The starting design was an antibody Fv modelled against GldD, a gliding motility lipoprotein from Bacteroidota. It sat across a helical stretch of the target, with the VH loops reaching onto neighbouring strands.

Target sequence: MSKNMKKNKYIIIAIFSLLMFSSCQQYTPLPRAYFRIKLNEKQYTKSDTTKPYIFEYPSNIARIVTRNNNEWFDIVYPQYNARIYCSYTPIKNNFYEISEDSRTFVYKHSIKADAITEQAFENTNNDVYGILYEIRGNTASSVQFVLTDSTKNFLRGALYFNNRPNKDSLAPVINYIKDDVIRIMETTKWQ

Starting design: VH: QVQLVQSGAEVKKPGASVKVSCRASGYDFRDSIISWVRQAPGQGLEWMGWIMTGYEDADYSQKLQGRVTMTTDTSTNTVYMELRTLQSDDTAVYYCARYFAIPTGKRPSDSGAVWGQGTTVTVSS VL: DVVMTQSPLSLPVTLGQPASISCRSSQSLVFSGGLSLFNWFQQGPGQSPRRLIYKVSNRASGVPDRFSGSGSGTDFTLKISRVEAEDVGVYYCMQETHSYLTFGGGTKVEIK

Co-folded model of the target and the binder:
Amino acid sequence: MSKNMKKNKYIIIAIFSLLMFSSCQQYTPLPRAYFRIKLNEKQYTKSDTTKPYIFEYPSNIARIVTRNNNEWFDIVYPQYNARIYCSYTPIKNNFYEISEDSRTFVYKHSIKADAITEQAFENTNNDVYGILYEIRGNTASSVQFVLTDSTKNFLRGALYFNNRPNKDSLAPVINYIKDDVIRIMETTKWQ
Amino acid sequence: QVQLVQSGAEVKKPGASVKVSCRASGYDFRDSIISWVRQAPGQGLEWMGWIMTGYEDADYSQKLQGRVTMTTDTSTNTVYMELRTLQSDDTAVYYCARYFAIPTGKRPSDSGAVWGQGTTVTVSS
Amino acid sequence: DVVMTQSPLSLPVTLGQPASISCRSSQSLVFSGGLSLFNWFQQGPGQSPRRLIYKVSNRASGVPDRFSGSGSGTDFTLKISRVEAEDVGVYYCMQETHSYLTFGGGTKVEIK
Repeated sequence: MSKNMKKNKYIIIAIFSLLMFSSCQQYTPLPRAYFRIKLNEKQYTKSDTTKPYIFEYPSNIARIVTRNNNEWFDIVYPQYNARIYCSYTPIKNNFYEISEDSRTFVYKHSIKADAITEQAFENTNNDVYGILYEIRGNTASSVQFVLTDSTKNFLRGALYFNNRPNKDSLAPVINYIKDDVIRIMETTKWQ
Repeated sequence: QVQLVQSGAEVKKPGASVKVSCRASGYDFRDSIISWVRQAPGQGLEWMGWIMTGYEDADYSQKLQGRVTMTTDTSTNTVYMELRTLQSDDTAVYYCARYFAIPTGKRPSDSGAVWGQGTTVTVSS
Repeated sequence: DVVMTQSPLSLPVTLGQPASISCRSSQSLVFSGGLSLFNWFQQGPGQSPRRLIYKVSNRASGVPDRFSGSGSGTDFTLKISRVEAEDVGVYYCMQETHSYLTFGGGTKVEIK
């Protein structure tokens, strides 16, 4: 049991390591119009503790809308017309197949991207491993993520905006919500 | 149990538009990509574009860019394909197909497994 | 666009005999992680297409084991070990590695 967990962890790290050497990130200066977007202070709380996953999210500005029991949920930001579309998949001896399909989904959604940056994530204390995808260019989603323990749990999410607005004008909001995605990744626990 | 059921045959004149519907059942509508593929009489299959049903985000073939629009109605689990400025060489059978499912552990290999029955669109004067 | 070239265009077969169809792409179909997103479809007379093979060699649900796929990079093959009467129709290869999905021109399989 522990040997299989260590083997899968090595495989996850090896897959992520092949993609860890990112190019230099380009910085895009924010336009002055972004001063008009109100970015409230966040109050983080725990998600529903009855689920196979628990994470922290900013409950004063976002709410979780559950679909299809535990498998689909959205983290909805009404003030920003934004959602993190999330799915949870229990792993049943099919981790490699789920991982392949998940990666394919990210890259096919991002075919018109100017750049895709992958940042590996690891929290060994909680058995949480993942990738943060930052996607630049004319794409439907600028931020996506994957979290897994490689044996039982697979969680993914993608940030979308309603009505597909101009992404350059949304950069402050994207960065603001990306901090929440990082917080979710850092605070996720399996149960 | 997974089904894609399309709207009926249409006869159109050149310059008109057609809107074909594709209703999904037996799976979670918001976790897939629907492709549209057409087949002119005696010809092969031609990909028209796809739509991500969970996000209503579409991408179209370069040939049809500007003439085709794909939309969804999540309350009825339906995808629509509208082709504008019809010409006689748009006469074809139009298919919807489920192209790619988000991984669920139950059906990770279902991409492209289900096709609609096809909708004949005839463009003639 | 990626061009998919099938051969032969027409394949008369004898019942019970093997058959083989080739598909060549103008570009490598290797996707992230070494996968190739390459498919085979079959369209019977008057029917919608159905998927036979995905990811080069995986049989779709309900496809008999007489069908097998192989290949890598730019060259792919569909084999039918023993042709049966229900196997008539047009077979199409399709790639989804690249942004625009493209089909081969088709191979018509008919009984001699």

All structures and binding outcomes here were computed, and none was measured. Numbering runs sequentially along each chain, and residues not marked VH or VL are the target's.

At the outset, VH Phe100 lay against Thr104 and Phe105 in the helix, while VL Lys55 paired with Glu100 and Asp101. VH Tyr55 rested on Tyr85 and Tyr160, and VH Asp59 formed a salt bridge with Lys112. Each round was compared with the reference, the best design up to then.

Round 1 combined VH Trp50→Gln, VH Tyr55→Leu and VL Lys55→Thr, and was predicted to be harmful. The Fv could no longer be placed reliably. Losing aromatic cover over Lys108, Tyr85 and Tyr160 together with the salt bridges to Glu100 and Asp101 was probably too much.

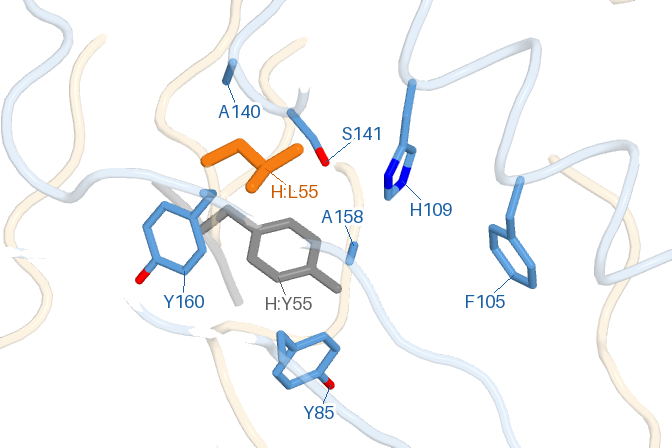
VH Tyr55→Leu near Tyr85 and Tyr160, with the old side chain gray, the new one orange and target residues blue. Dashes in these pictures mark polar contacts in a single prediction; the text goes by what most predictions agree on, which may be fewer bonds.

In round 2, VH Ile102→Met, VL Ser32→Arg and VL Leu101→Tyr came out ahead in the prediction and became the reference. The pose shifted. VH Met102 met Arg156 instead of Trp72 and Phe105, VL Arg32 left Arg103 for Tyr107 and Ile116, and VL Tyr101 hydrogen-bonded to Lys108, which leucine had only grazed. Longer reach may have helped at all three sites.

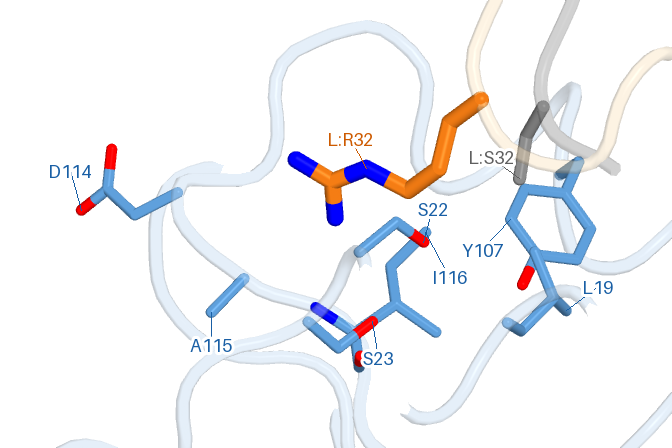
VL Ser32→Arg near Tyr107 and Ile116, with the old binder overlaid on the new pose.

Round 3, VH Lys106→Gly with VL Phe31→Asn, was predicted to be helpful and was carried forward. Neither new residue made much contact, and VL position 31 loosened against Tyr107. Elsewhere, VL Arg32 gained a hydrogen bond to the Ser110 backbone, so removing bulk may have let the loops settle.

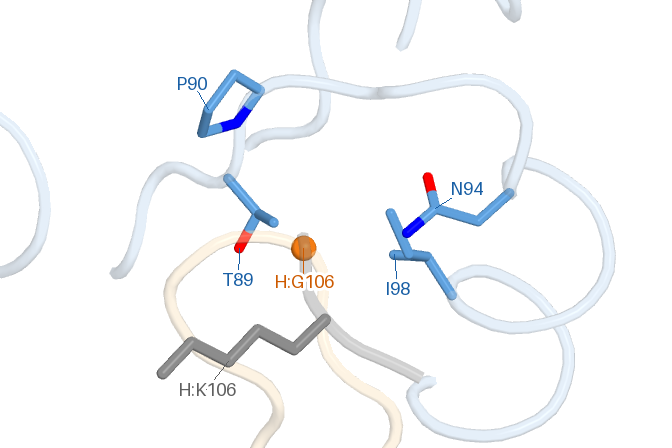
VH Lys106→Gly near Thr89, Pro90 and Asn94.

Round 4 paired VH Phe100→Arg with VL Arg32→Met and was expected to give a weaker binder. A ring nestled against Thr104, Phe105 and Lys108 gave way to a positive charge near Arg156, a likely repulsion. VL Met32 still covered Tyr107 and Ile116, but lacked arginine's hydrogen bonds to the Ser110 and Ala113 backbone.

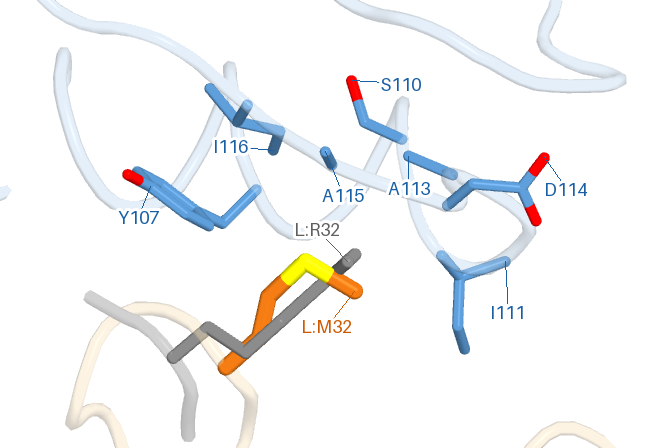
VL Arg32→Met near Tyr107, Ser110, Ala113 and Ile116.

VH Tyr55→Gln and VH Glu56→Arg, in round 5, were predicted to be harmless but left the reference unchanged. The glutamine traded contact with His109 for Ala140 and hydrogen-bonded to Tyr160, perhaps making up for the missing ring. VH position 56 went from brushing Arg164 to having no lasting contact.

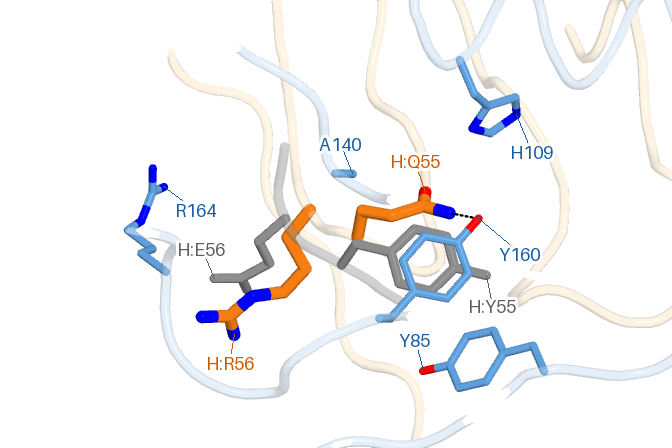
VH Tyr55→Gln and VH Glu56→Arg near Tyr160 and Arg164.

Round 6 tried VH Phe100→Asn with VH Asp110→Val and scored far below the reference. No dependable binding arrangement emerged. A small amide is a poor stand-in for a ring against Thr104, Phe105 and Lys108, although VH Asp110, which had no regular target contact, might have supported the loop's shape.

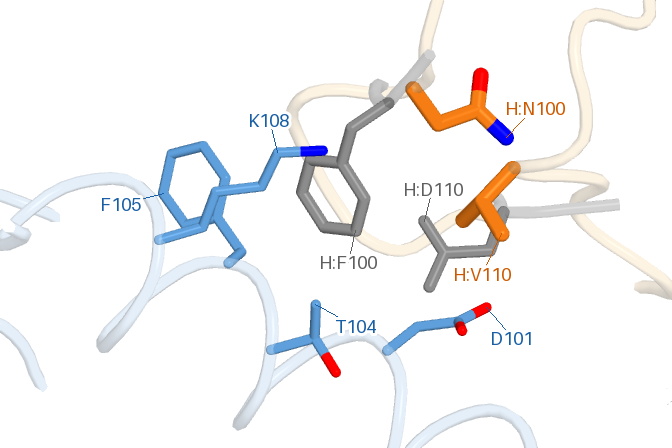
VH Phe100→Asn and VH Asp110→Val, shown with Thr104, Phe105 and Lys108.

In round 7, VH Gly106→Ala and VL Asn31→Asp came out about level in the prediction and were not kept. Both stayed peripheral: the alanine skimmed Glu71 instead of Thr89 and Pro90, and the aspartate remained at the edge of Tyr107.

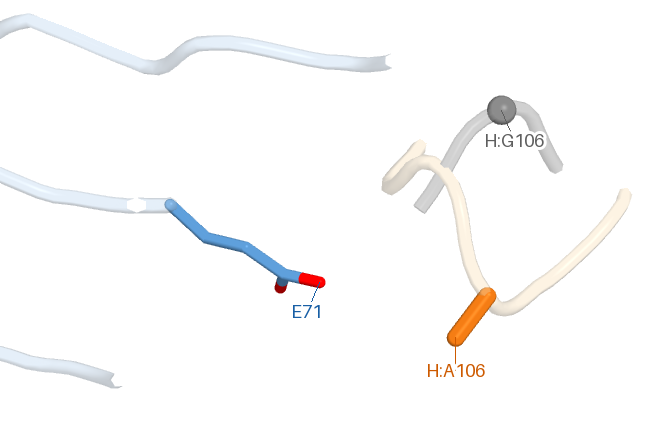
VH Gly106→Ala near Glu71, with the old binder overlaid on the new pose.

Round 8 restored three starting residues through VH Met102→Ile, VH Gly106→Lys and VL Arg32→Ser, and was predicted to be harmful. The branched isoleucine met Trp72 instead of Ser102, Phe105 and Arg156, while the lysine only brushed Glu71. The short serine lost arginine's backbone hydrogen bonds and most of its hold on Tyr107 and Ile116.

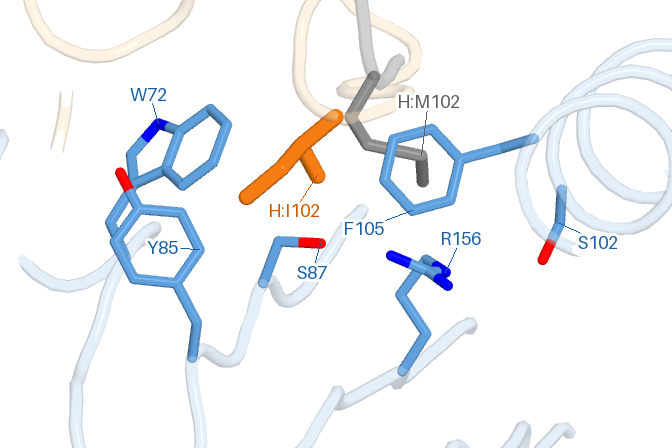
VH Met102→Ile among Trp72, Ser102, Phe105 and Arg156.

Round 9, VH Gly105→Arg with VL Leu35→Ser, came out behind in the prediction. The arginine turned a marginal contact with Glu71 into a salt bridge, but the serine gave up leucine's close fit against Arg103 and Thr104. That lost nonpolar contact may have outweighed the new charge pair.

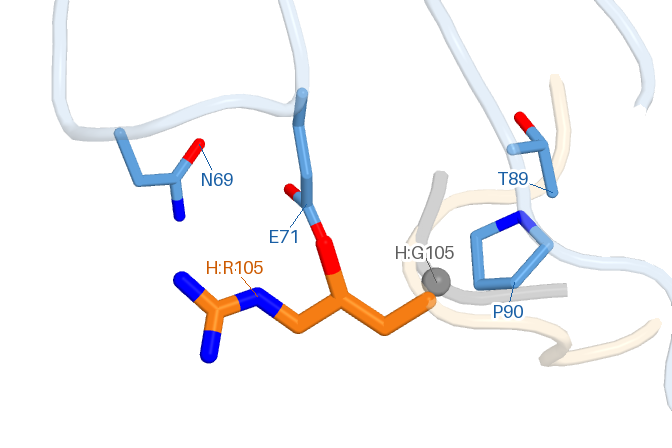
VH Gly105→Arg near Glu71, Thr89 and Pro90.

With VH Asp31→Asn and VH Pro108→Ser, round 10 was expected to be a stronger binder and became the reference. The neutral asparagine sat closer against Phe105, while the serine made only light contact around Glu97. VH Gly106 gained a backbone hydrogen bond to Thr89, possibly because removing proline freed the loop.

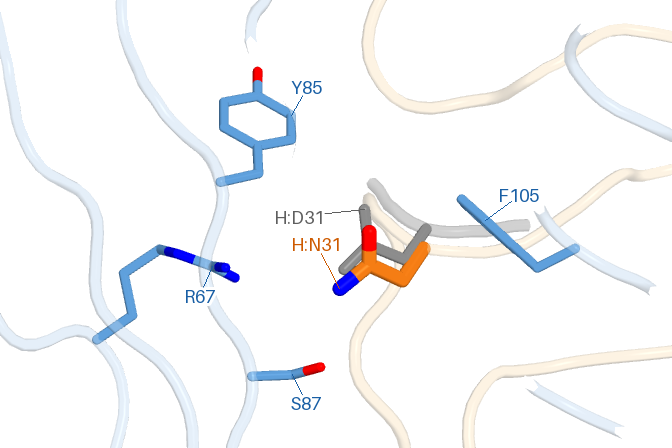
VH Asp31→Asn near Tyr85 and Phe105.

Round 11 brought VH Asp57→Gly, VH Asp59→Asn and VH Gly105→Ala, and scored below the reference. The salt bridge from VH Asp57 to Lys112 vanished, and a hydrogen bond from neutral VH Asn59 may have been a poor replacement. Backbone hydrogen bonds from VH positions 105 and 106 to Glu71 and Thr89 also disappeared.

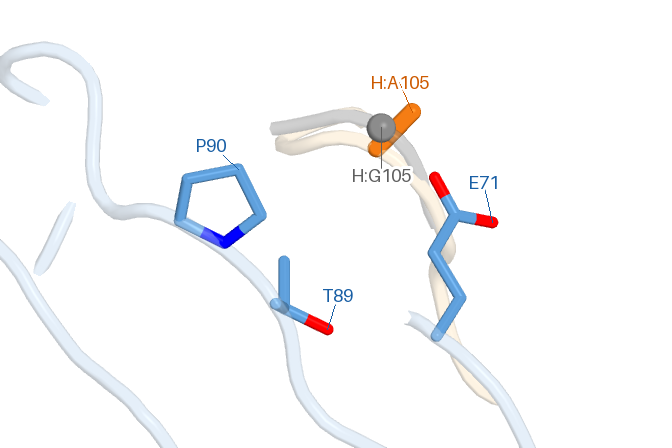
VH Gly105→Ala near Glu71, Thr89 and Pro90.

In round 12, VH Ala58→Asn, VH Gly105→Arg and VL His98→Tyr were predicted to make little difference and were set aside. VH position 58 kept its backbone hydrogen bond to Lys112, and the tyrosine just reached Ile111. The arginine again paired with Glu71, but lost backbone bonds in that loop and the departure of VH Tyr55 from His109 and Tyr160 may have offset it.

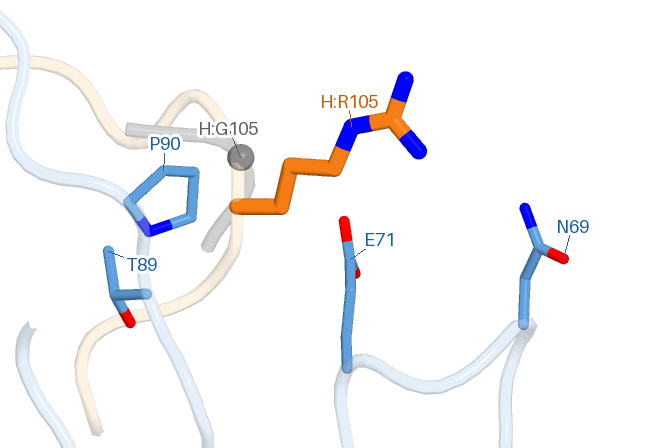
VH Gly105→Arg near Asn69, Glu71 and Pro90.

Round 13, VL Arg32→Lys with VL Leu35→Tyr, was expected to be a weaker binder. Lysine kept the contact with Tyr107 and the hydrogen bond to Ala113 but lost the one to Ser110, suggesting that arginine's forked tip offered more than charge. The tyrosine stayed against Arg103 but exchanged Thr104 for Glu100.

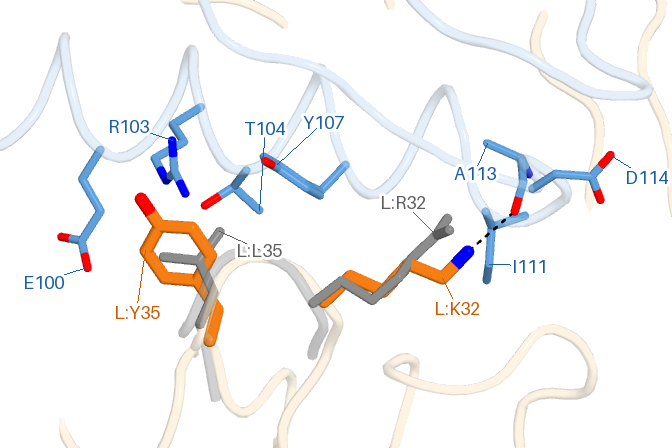
VL Arg32→Lys and VL Leu35→Tyr near Arg103, Thr104, Tyr107 and Ala113.

VH Ala58→Thr and VH Pro103→Ala put round 14 ahead in the prediction and were adopted. The threonine preserved the backbone hydrogen bond to Lys112. The alanine stayed against Ile98, added Glu97 and made a backbone hydrogen bond to Asp101, plausibly through the amide hydrogen that proline lacks.

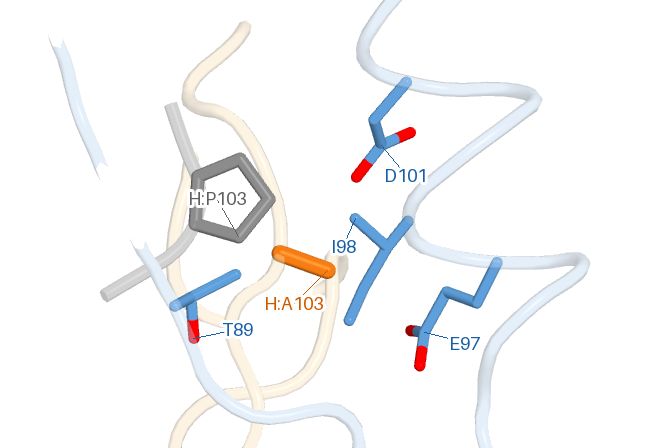
VH Pro103→Ala near Glu97, Ile98 and Asp101.

Round 15 combined VH Asn31→Asp with VL Arg32→Gly and was predicted to be harmful. The aspartate gained a salt bridge with Arg156 and a hydrogen bond to Ser87. Glycine, however, lost the backbone bonds to Ser110, Ile111 and Ala113 and most contact with Tyr107 and Ile116, probably the greater cost.

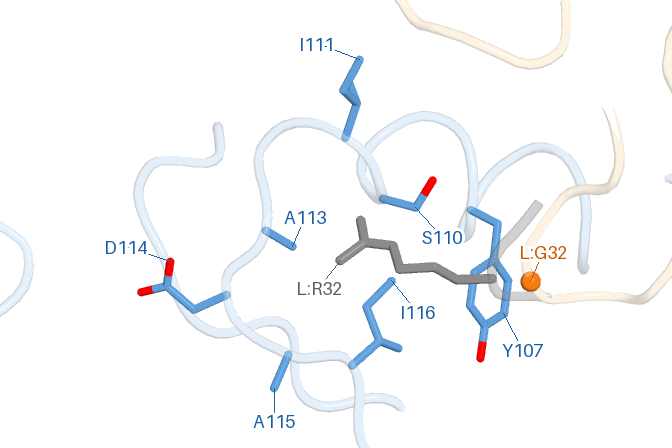
VL Arg32→Gly near Tyr107, Ser110, Ile111, Ala113 and Ile116.

In round 16, VH Ala101→Tyr and VL His98→Leu came out far behind in the prediction. Both lost their faint contacts, with Asp101 and Ile111 respectively, and VH Ala103 came away from Glu97 and Ile98. The bulky tyrosine may have displaced its loop, though the contacts alone did not explain so large a drop.

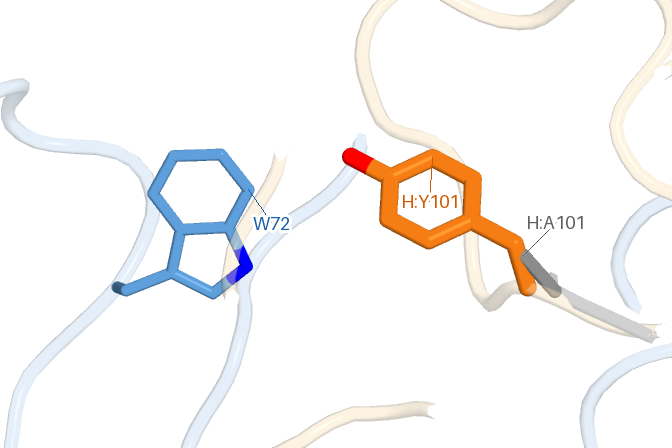
VH Ala101→Tyr, shown with Trp72.

The best design was that of round 14, which was predicted to be a far stronger binder than the start and had a confidently modelled interface. It carried the substitutions from rounds 2, 3, 10 and 14.

Final design: VH: QVQLVQSGAEVKKPGASVKVSCRASGYDFRNSIISWVRQAPGQGLEWMGWIMTGYEDTDYSQKLQGRVTMTTDTSTNTVYMELRTLQSDDTAVYYCARYFAMATGGRSSDSGAVWGQGTTVTVSS VL: DVVMTQSPLSLPVTLGQPASISCRSSQSLVNRGGLSLFNWFQQGPGQSPRRLIYKVSNRASGVPDRFSGSGSGTDFTLKISRVEAEDVGVYYCMQETHSYYTFGGGTKVEIK

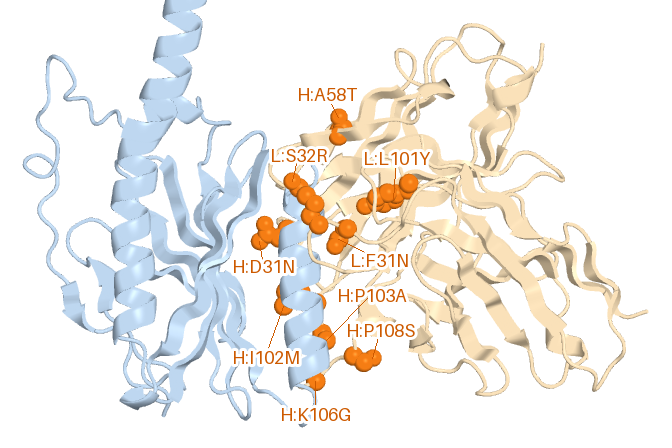
The final complex, with the target pale blue, the binder pale orange and changed side chains as orange spheres.

Substitutions always came in groups, so preferences at single positions are inferences. The predictions favored covering the helix with an aromatic ring at VH 100, a flexible methionine at VH 102 and leucine at VL 35. They favored arginine at VL 32, lying along Tyr107 and bonding to the backbone from Ser110 to Ala113. Polar partners completed the interface: VH Asp57 and Asp59 for Lys112, VL Lys55 for Glu100 and Asp101, and VL Glu96 and Tyr101 for Lys108.

In the third VH loop, the predictions favored small residues other than proline at positions 103, 106 and 108. They argued against bulk at VH 101, polar replacements for VH Phe100, neutralizing the acidic pair at Lys112, and giving up a close fit elsewhere for a new salt bridge.